# Mutations in an antibody Fv directed at a fructose phosphotransferase

The target was protein-N(pi)-phosphohistidine--D-fructose phosphotransferase, or possibly one domain of it. Its site comprised a loop leading into a helix with hydrophobic and lysine side chains, a neighbouring loop, and a segment near the C-terminus.

Target sequence: MNIVGVTACTVGIAHTYIAQKKIETAAKKAGHNVKIETQGTIGIENPLTADEIAAADIVLLAADVKVTGEERFAGKKVVKVATETAVKSPNKLIEKLSEIVNS

Starting Fv: VH: QVQLVQSGAEVKKPGASVKVSCKASGYTFTNYDIEWVRQAPRQGLEWMGEINPNNGITRLNQKFKDRVTMTRDTSTSTVYMELSSLRSEDTAVYYCARLSKELALDYWGQGTLVTVSS VL: DIVMTQTPLSLSVTPGQPASISCRSSQSLDKNGGAIFLYWYLHKPGQPPQLLIYEVSNRASGVPDRFSGSGSGTDFTLKISRVEAEDVGVYYCMQVDWDPITFGGGTKVEIK

Predicted structure:
């Protein structure tokens, strides 16, 4: 499946990269396409394009703060979790996304 | 060139406090977390905590959370670590270090020796 | 807290010979899926620590290719293919996977 997502946190600048990398590694290991935008305290990096969002089967928001541009995901299946879930349980999180898409 | 320049060595008595400064240059100060790490004589490295200089939010090693305060001044590109209620076991070299996007401590300050003795 | 145990505590090496340093974590660092945030530093006398290896096996900028890192799970290794005089110091592993950040106890490398 095609996964797009956002990680967003205000604690440490690098914390959003930890979450991003955990999600991407787990999704690729499970055979999915994945792109994760980061919204840390220094701004938006690796931004999702409109075409990528349109092609996505599911949207993952791993965020401890409000996601900027959340309206971009209107009409998509959206799963919201805390960043800690993505860091501590990325394989289970990806399995849950697969279950939602296949239901 | 990235540099972290720390304040000079300090001698303190038990029960006092020490405040160590770390001035950053050569990069955008607010774009990288700063970590504090210490090394007691004949011992290894010990992480004390971090500060996000963009918003001032800290994440502290629970061992120190009651005695350590970390702050920053964005106008001078400087972070501070204050350790209170000093004990002889706090005698150490205190380092600041920058945390990279790869989560590495890629640039370190020169270290600040804090000696706690009666 | 994750305990990082390094072995040996010290090495005395003839110049040009290889060296190998082990770092063992008290829990698996790859249990949570994929990326492993394990790092190696060299602390030379009179200098601050310097980064050698990030994310298990990636050499930092300016680090010679005689340094290599490997490992997974709980077992990680730093190898120096040919030890040189400038490699003297204390080597530390560090993990960032789990809060708090923790370091190994260090391995002192000396030249015979």
């Amino acid at each position: 499946m095609n996964i797009v997502g956002v990680t967003a946190c205000t604690v440490g600048i690098a914390h959003t990269y930890i979450a991003q990398k955990k999600i991407e590694t787990a999704a690729k290991k499970a055979g999915h396409n994945v792109k994760i935008e980061t919204q840390g305290t220094i701004g938006i990096e690796n931004p999702l394009t409109a075409d990528e969002i349109a092609a996505a089967d599911i949207v993952l928001l791993a965020a401890d703060v409000k996601v900027t541009g959340e309206e971009r995901f209107a009409g998509k299946k959206v799963v919201k979790v805390a960043t800690e879930t993505a860091v501590k349980s990325p394989n289970k999180l990806i399995e849950k996304l697969s279950e939602i898409v296949n239901s | 060139q990235v540099q972290l320049v720390q304040s000079g060595a300090e001698v303190k008595k038990p029960g006092a406090s020490v405040k160590v400064s770390c001035k950053a240059s050569g990069y955008t100060f607010t774009n990288y977390d700063i970590e504090w790490v210490r090394q007691a004589p004949r011992q290894g490295l010990e992480w004390m905590g971090e500060i996000n200089p963009n918003n001032g939010i800290t994440r502290l090693n629970q061992k120190f959370k009651d005695r350590v305060t970390m702050t920053r001044d964005t106008s001078t590109s400087t972070v501070y670590m204050e350790l209170s209620s000093l004990r002889s076991e706090d005698t150490a070299v205190y380092y600041c270090a920058r945390l990279s996007k790869e989560l590495a401590l890629d640039y370190w300050g020169q270290g600040t020796l804090v000696t706690v003795s009666s | 807290d994750i305990v990082m145990t390094q072995t040996p505590l010290s090495l005395s090496v003839t110049p040009g010979q290889p060296a190998s340093i082990s770092c063992r974590s008290s829990q698996s660092l790859d249990k949570n899926g994929g990326a492993i945030f394990l790092y190696w530093y060299l602390h030379k006398p009179g200098q601050p620590p310097q980064l050698l290896i990030y994310e298990v096996s990636n050499r930092a900028s300016g680090v010679p290719d005689r340094f290599s890192g490997s490992g997974s799970g709980t077992d990680f290794t730093l190898k120096i293919s040919r030890v040189e005089a400038e490699d003297v110091g204390v080597y530390y592993c560090m993990q960032v996977d789990w809060d708090p950040i923790t370091f190994g106890g260090g391995t002192k490398v000396e030249i015979k």

Binding was never measured; all structures and outcomes were computed predictions. Antibody residues are marked HC (heavy chain) or LC (light chain) and numbered sequentially along each chain. Unmarked residues belong to the target. Each mutant was compared with the parent sequence, the best design at that point.

## HC Asn52→Asp / LC Leu29→Asp

HC Asn52, in CDR-H2, lay against Ile13 and hydrogen-bonded to Thr41 and the Val11 backbone, while LC Leu29, in CDR-L1, grazed Lys22. The mutant was predicted to bind about as well as the parent sequence and was not kept. HC Asp52 retained the Thr41 bond but not the one to Val11, and LC Asp29 made no lasting contact. New backbone hydrogen bonds elsewhere may have offset lost packing on Thr10, Val11 and Lys21.

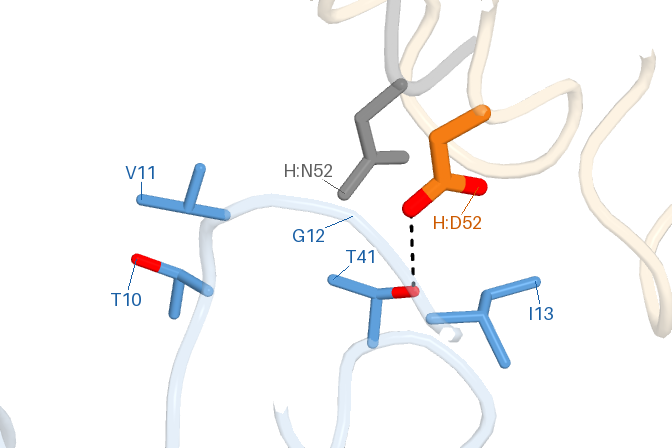
HC Asn52→Asp, with the old side chain gray, the new one orange, and target residues including Val11, Ile13 and Thr41 blue. These views use one predicted model apiece and draw its polar contacts as dashes; the description keeps to bonds found in a majority of the models.

## LC Asn32→Asp / LC Asp97→Asn

LC Asn32, in CDR-L1, rested on Lys88, and LC Asp97, in CDR-L3, formed a salt bridge with Lys22. Introducing both mutations raised predicted affinity, and the mutant became the parent sequence. The salt bridge was lost, and LC Asp32 only brushed Lys88 through Asn91, so the contacts did not explain the gain. The negative charge may have been better placed near the start of a helix, where backbone amides favor a carboxylate.

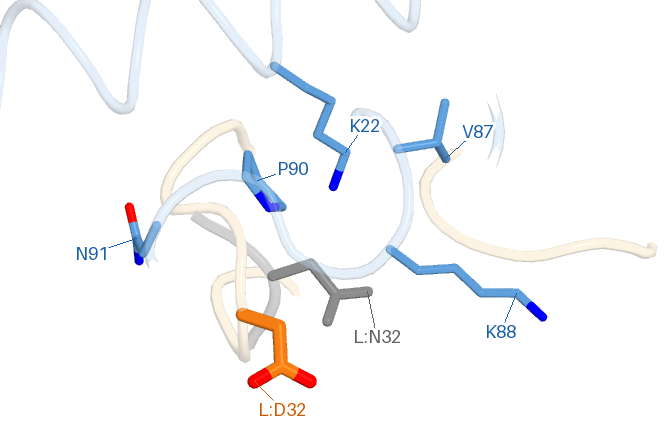
LC Asn32→Asp with target Lys88, Pro90 and Asn91.

## HC Asn55→His / HC Lys101→Val / LC Gly33→Met

HC Asn55 hydrogen-bonded to the Thr10 backbone, and HC Lys101, in CDR-H3, engaged Tyr17 and formed a salt bridge with Glu45. LC Gly33 lightly touched Lys22, Thr25, Pro90 and Asn91. As a variant of the parent sequence, this mutant was a weaker predicted binder and was dropped. The Fv docked differently, with HC His55 near Glu24, HC Val101 at Lys22 and Thr25, and LC Met33 against His15, Ile18 and Val87. Losing polar anchors may have allowed the shift.

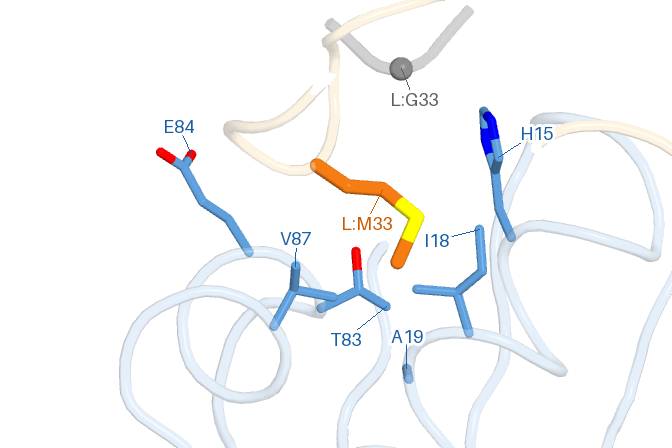
LC Gly33→Met with target His15, Ile18 and Val87, the old binder laid onto the new pose.

## HC Glu50→Asp / LC Gly33→His

These mutations shortened HC Glu50, which grazed Gly12, and enlarged LC Gly33, near Lys22 and Pro90. Predicted binding was greatly diminished by them, and neither was kept. No reliable complex emerged. Both replacements of LC Gly33 occurred in poorer mutants, suggesting little room there, although neither was tested alone.

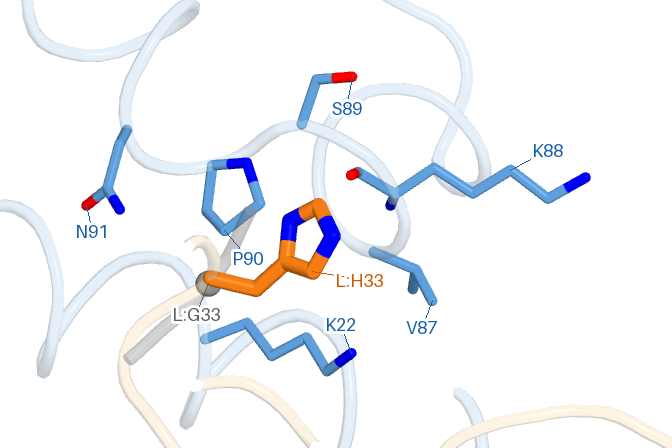
LC Gly33→His with target Lys22, Pro90 and Asn91.

## HC Ile57→Trp / HC Leu103→Asp

HC Ile57 covered Thr10 and Val11, and HC Leu103, in CDR-H3, sat on Ala14 and Ile18. With these mutations, modelled binding came out far weaker than for the parent sequence, which was retained. The Fv could not be placed with confidence. Burying a carboxylate on a hydrophobic patch was probably costly, and tryptophan may have crowded the target loop.

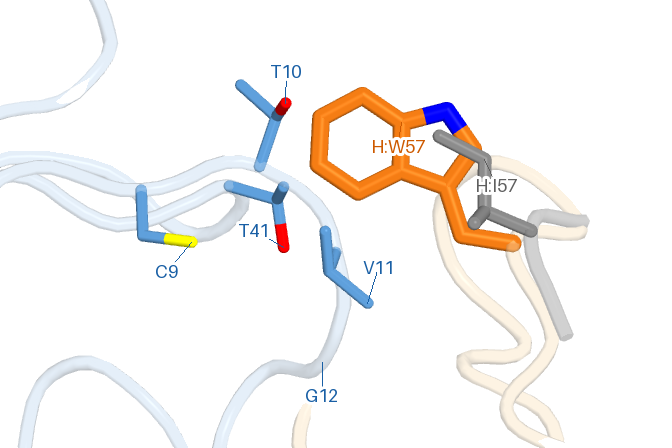
HC Ile57→Trp with target Thr10 and Val11, the mutant laid onto the parent's pose.

## HC Lys101→Arg / HC Leu103→Tyr / LC Ala35→Met

HC Lys101 contacted Tyr17 and Glu45, HC Leu103 contacted Ala14 and Ile18, and LC Ala35 skimmed Lys21, Lys22 and Thr25. The mutant was expected to bind more avidly than the parent sequence and replaced it. HC Arg101 kept the Tyr17 packing and the Glu45 salt bridge. HC Tyr103 preserved leucine's contacts while adding packing and a hydrogen bond to His15. LC Met35 lay against Lys21, and its backbone hydrogen-bonded to Lys22. Fuller coverage of the helix plausibly outweighed two losses, the HC Asn52 bond to Val11 and the LC Phe37 contact with Lys21, but no single mutation could be credited.

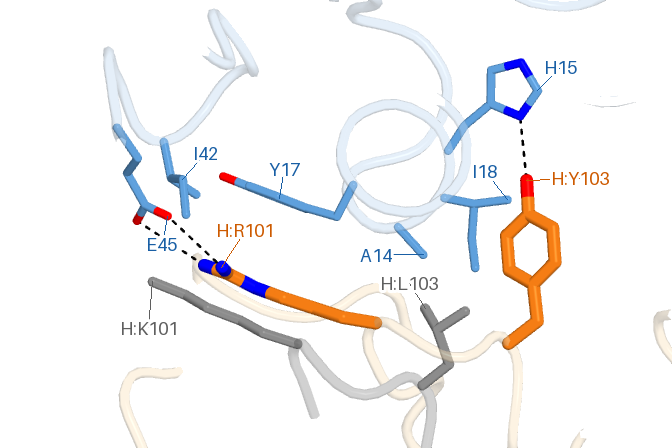
HC Lys101→Arg / HC Leu103→Tyr with target His15, Tyr17, Ile18 and Glu45.

## HC Glu50→Ser / HC Arg101→Ile

HC Glu50 lay at the edge of Val11 and Gly12, while HC Arg101 spanned Tyr17 and Glu45. Introducing the pair sharply lowered predicted affinity, and it was discarded. No dependable pose was found. Isoleucine could not pair with Glu45, a likely cost, though the loss of HC Glu50 may also have mattered.

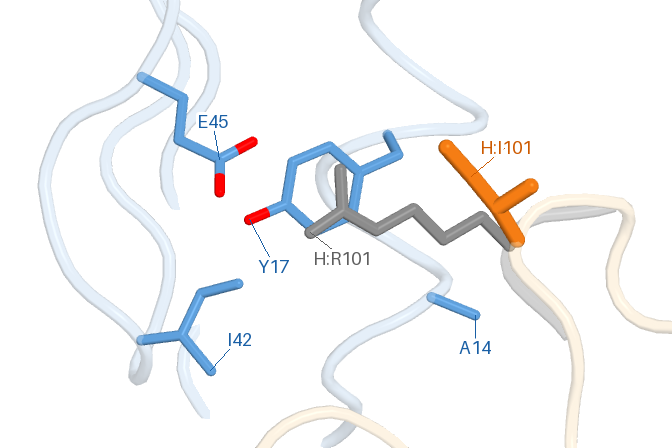
HC Arg101→Ile with target Tyr17 and Glu45, the mutant laid onto the parent's pose.

## HC Asn31→Ser / HC Arg101→Leu

HC Asn31, in CDR-H1, rested on Ile42, and HC Arg101 supplied the Glu45 salt bridge. This variant of the parent sequence was a far weaker binder in the prediction and was set aside. Its placement was uncertain. All three mutants with an aliphatic residue at HC 101 had fared worse, pointing to a need for positive charge, although each carried other mutations.

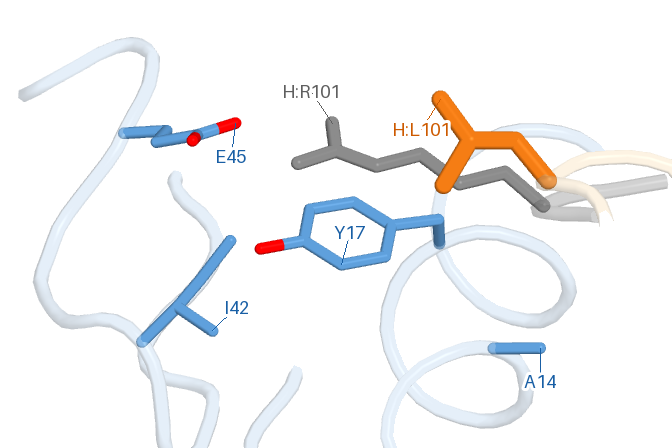
HC Arg101→Leu with target Tyr17, Ile42 and Glu45, the mutant laid onto the parent's pose.

## HC Asn54→Lys / LC Phe37→Leu

HC Asn54, in CDR-H2, touched Thr41, and LC Phe37, in CDR-L1, lay across Ile18 and Lys22. Computed binding was enhanced by the two mutations, and both were carried forward. Each new side chain kept the same partners, and the LC Gly33 backbone gained a hydrogen bond to Lys29. The smaller leucine may have let CDR-L1 settle against the helix, but its effect was not separated from the lysine's.

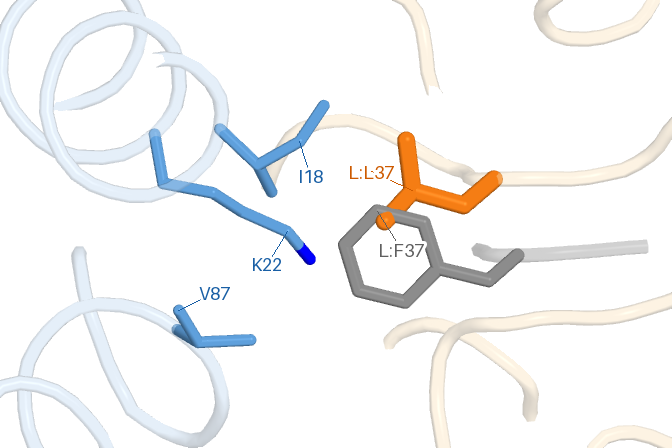
LC Phe37→Leu with target Ile18, Lys22 and Val87.

## HC Asn31→Ser / HC Tyr103→Leu

HC Asn31 contacted Ile42, and HC Tyr103 covered Ala14, His15 and Ile18. With these mutations, predicted binding came out much weaker, and the parent sequence stood. HC Ser31 only grazed Ile13 and Ile42, and HC Leu103 reached Ile18 alone. HC Leu99 also left Ala14, and hydrogen bonds from LC Asp32 to Lys92 and LC Met35 to Lys22 disappeared. Leucine had been tolerated at HC 103 earlier, so the loosening may have reflected both mutations.

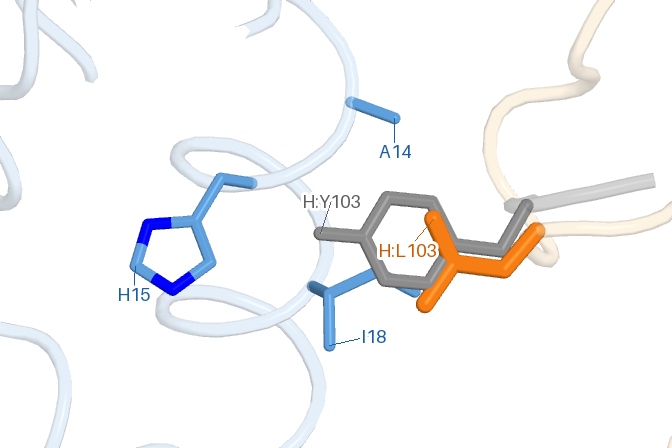
HC Tyr103→Leu with target Ala14, His15 and Ile18.

## HC Asp33→Ala / HC Ser100→Thr / HC Tyr103→Gly

HC Asp33, in CDR-H1, hydrogen-bonded to the backbone of Ile13 and Ala14. HC Ser100 brushed Ala14, and HC Tyr103 lay on the same helix. The mutant was predicted to bind far less avidly than the parent sequence and was not adopted. It gave no credible complex. The aspartate probably capped the helix's exposed amides, which alanine could not do, while glycine removed a large packing surface.

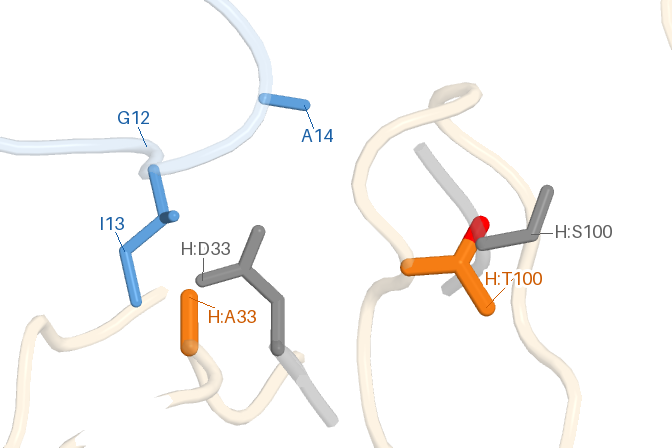
HC Asp33→Ala / HC Ser100→Thr with target Gly12, Ile13 and Ala14.

## HC Asn55→Asp / HC Arg59→Ile

In CDR-H2, HC Asn55 bonded to the Thr10 backbone and HC Arg59 leaned on Val11. Introducing these mutations greatly lowered modelled affinity, leaving the parent sequence unchanged. HC Ile59 still met Val11, but HC Asp55 made only glancing contact with Thr10 and Thr41. Asparagine may have donated a hydrogen bond that aspartate could not, and the pair also made the loop more negative.

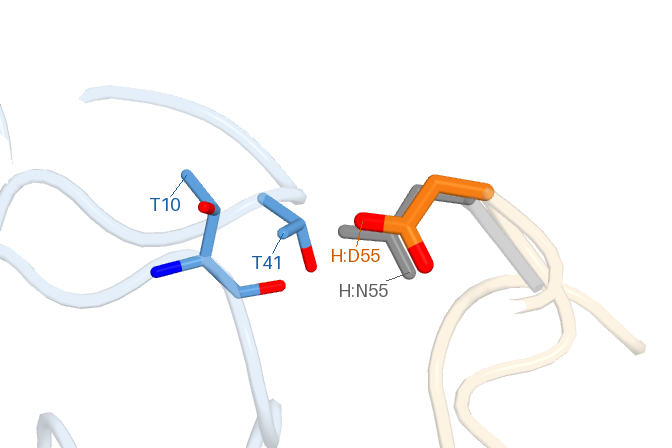
HC Asn55→Asp with target Thr10 and Thr41.

## HC Asn55→Tyr / HC Glu102→Asp

HC Asn55 held the Thr10 backbone, whereas HC Glu102 scarcely reached Ile18. As a variant of the parent sequence, the mutant was a much weaker predicted binder and was rejected. HC Tyr55 lay against Thr10 and Thr41 without the hydrogen bond, and HC Asp102 gained a salt bridge with Lys21. LC Asp32 lost its packing on Pro90, and LC Gly33 its bond to Lys29. The new contacts apparently did not repay these losses.

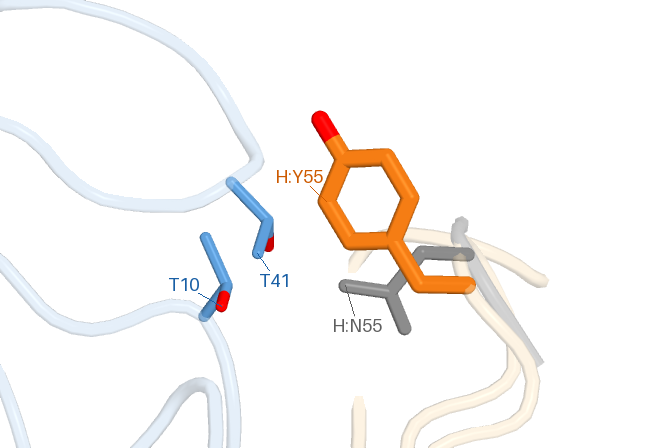
HC Asn55→Tyr with target Thr10 and Thr41.

## HC Asn55→Ala / LC Asp32→Met

HC Asn55 bonded to Thr10, and LC Asp32 by now nestled against Ser89, Pro90 and Asn91, hydrogen-bonding to the backbone of Asn91 and Lys92. Predicted binding was severely diminished by the mutations, which were not retained. The model settled on no trustworthy pose. Neither new side chain could make those bonds, so two separate anchors were probably removed together.

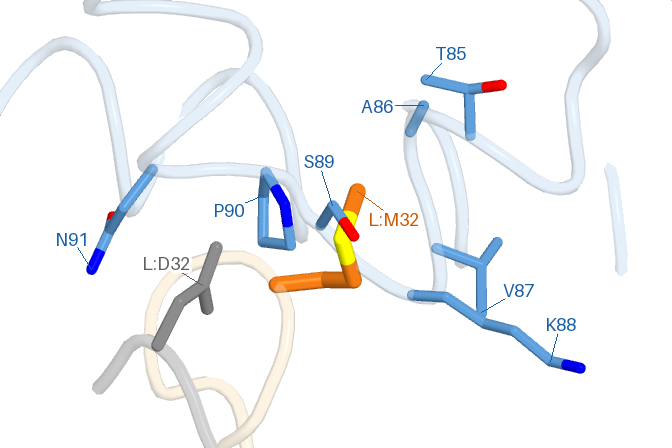
LC Asp32→Met with target Ser89, Pro90 and Asn91, the mutant laid onto the parent's pose.

## HC Asp33→Tyr / LC Asp32→Leu / LC Glu55→Gln

HC Asp33 bonded to the backbone at Ile13 and Ala14, LC Asp32 did so at Asn91 and Lys92, and LC Glu55, in CDR-L2, formed a salt bridge with Lys21. With all three replaced, computed binding came out far weaker than for the parent sequence, which was kept. No reliable arrangement was obtained. Removing three carboxylates likely cost both helix capping and charge pairing, in unknown proportions.

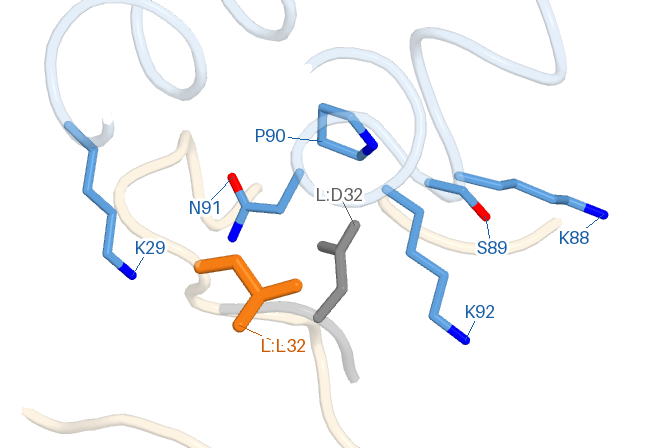
LC Asp32→Leu with target Pro90, Asn91 and Lys92, the mutant laid onto the parent's pose.

## Final design and target preferences

The best design carried HC Asn54→Lys / HC Lys101→Arg / HC Leu103→Tyr / LC Asn32→Asp / LC Ala35→Met / LC Phe37→Leu / LC Asp97→Asn. It was predicted to bind far better than the starting Fv, with moderate confidence in its interface.

Final Fv: VH: QVQLVQSGAEVKKPGASVKVSCKASGYTFTNYDIEWVRQAPRQGLEWMGEINPKNGITRLNQKFKDRVTMTRDTSTSTVYMELSSLRSEDTAVYYCARLSREYALDYWGQGTLVTVSS VL: DIVMTQTPLSLSVTPGQPASISCRSSQSLDKDGGMILLYWYLHKPGQPPQLLIYEVSNRASGVPDRFSGSGSGTDFTLKISRVEAEDVGVYYCMQVNWDPITFGGGTKVEIK

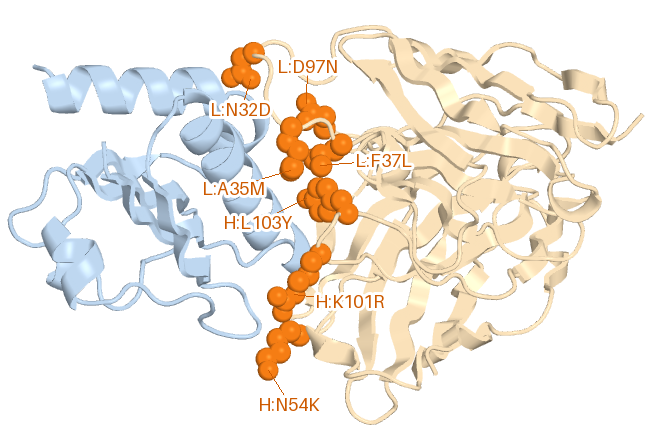
The final complex, with the target pale blue, the binder pale orange, and side chains that differ from the start as orange spheres.

The predictions favored short polar side chains that gripped the target backbone: HC Asp33 at Ile13 and Ala14, LC Asp32 at Asn91 and Lys92, and HC Asn55 at Thr10. They also favored complementary charges, with HC Arg101 facing Glu45 and LC Glu55 facing Lys21. Along the helix, the preferred combination was a hydrogen-bonding aromatic at HC 103, over Ala14, His15 and Ile18, and nonpolar side chains at LC 35 and LC 37, against Ile18, Lys21 and Lys22.

Because mutations always came in groups, each positional preference remained an inference. The predictions disfavored mutants that replaced either anchoring aspartate, HC Asn31, HC Glu50 or HC Asn55, removed the positive charge at HC 101, put a small or acidic residue at HC 103, or added bulk at LC Gly33.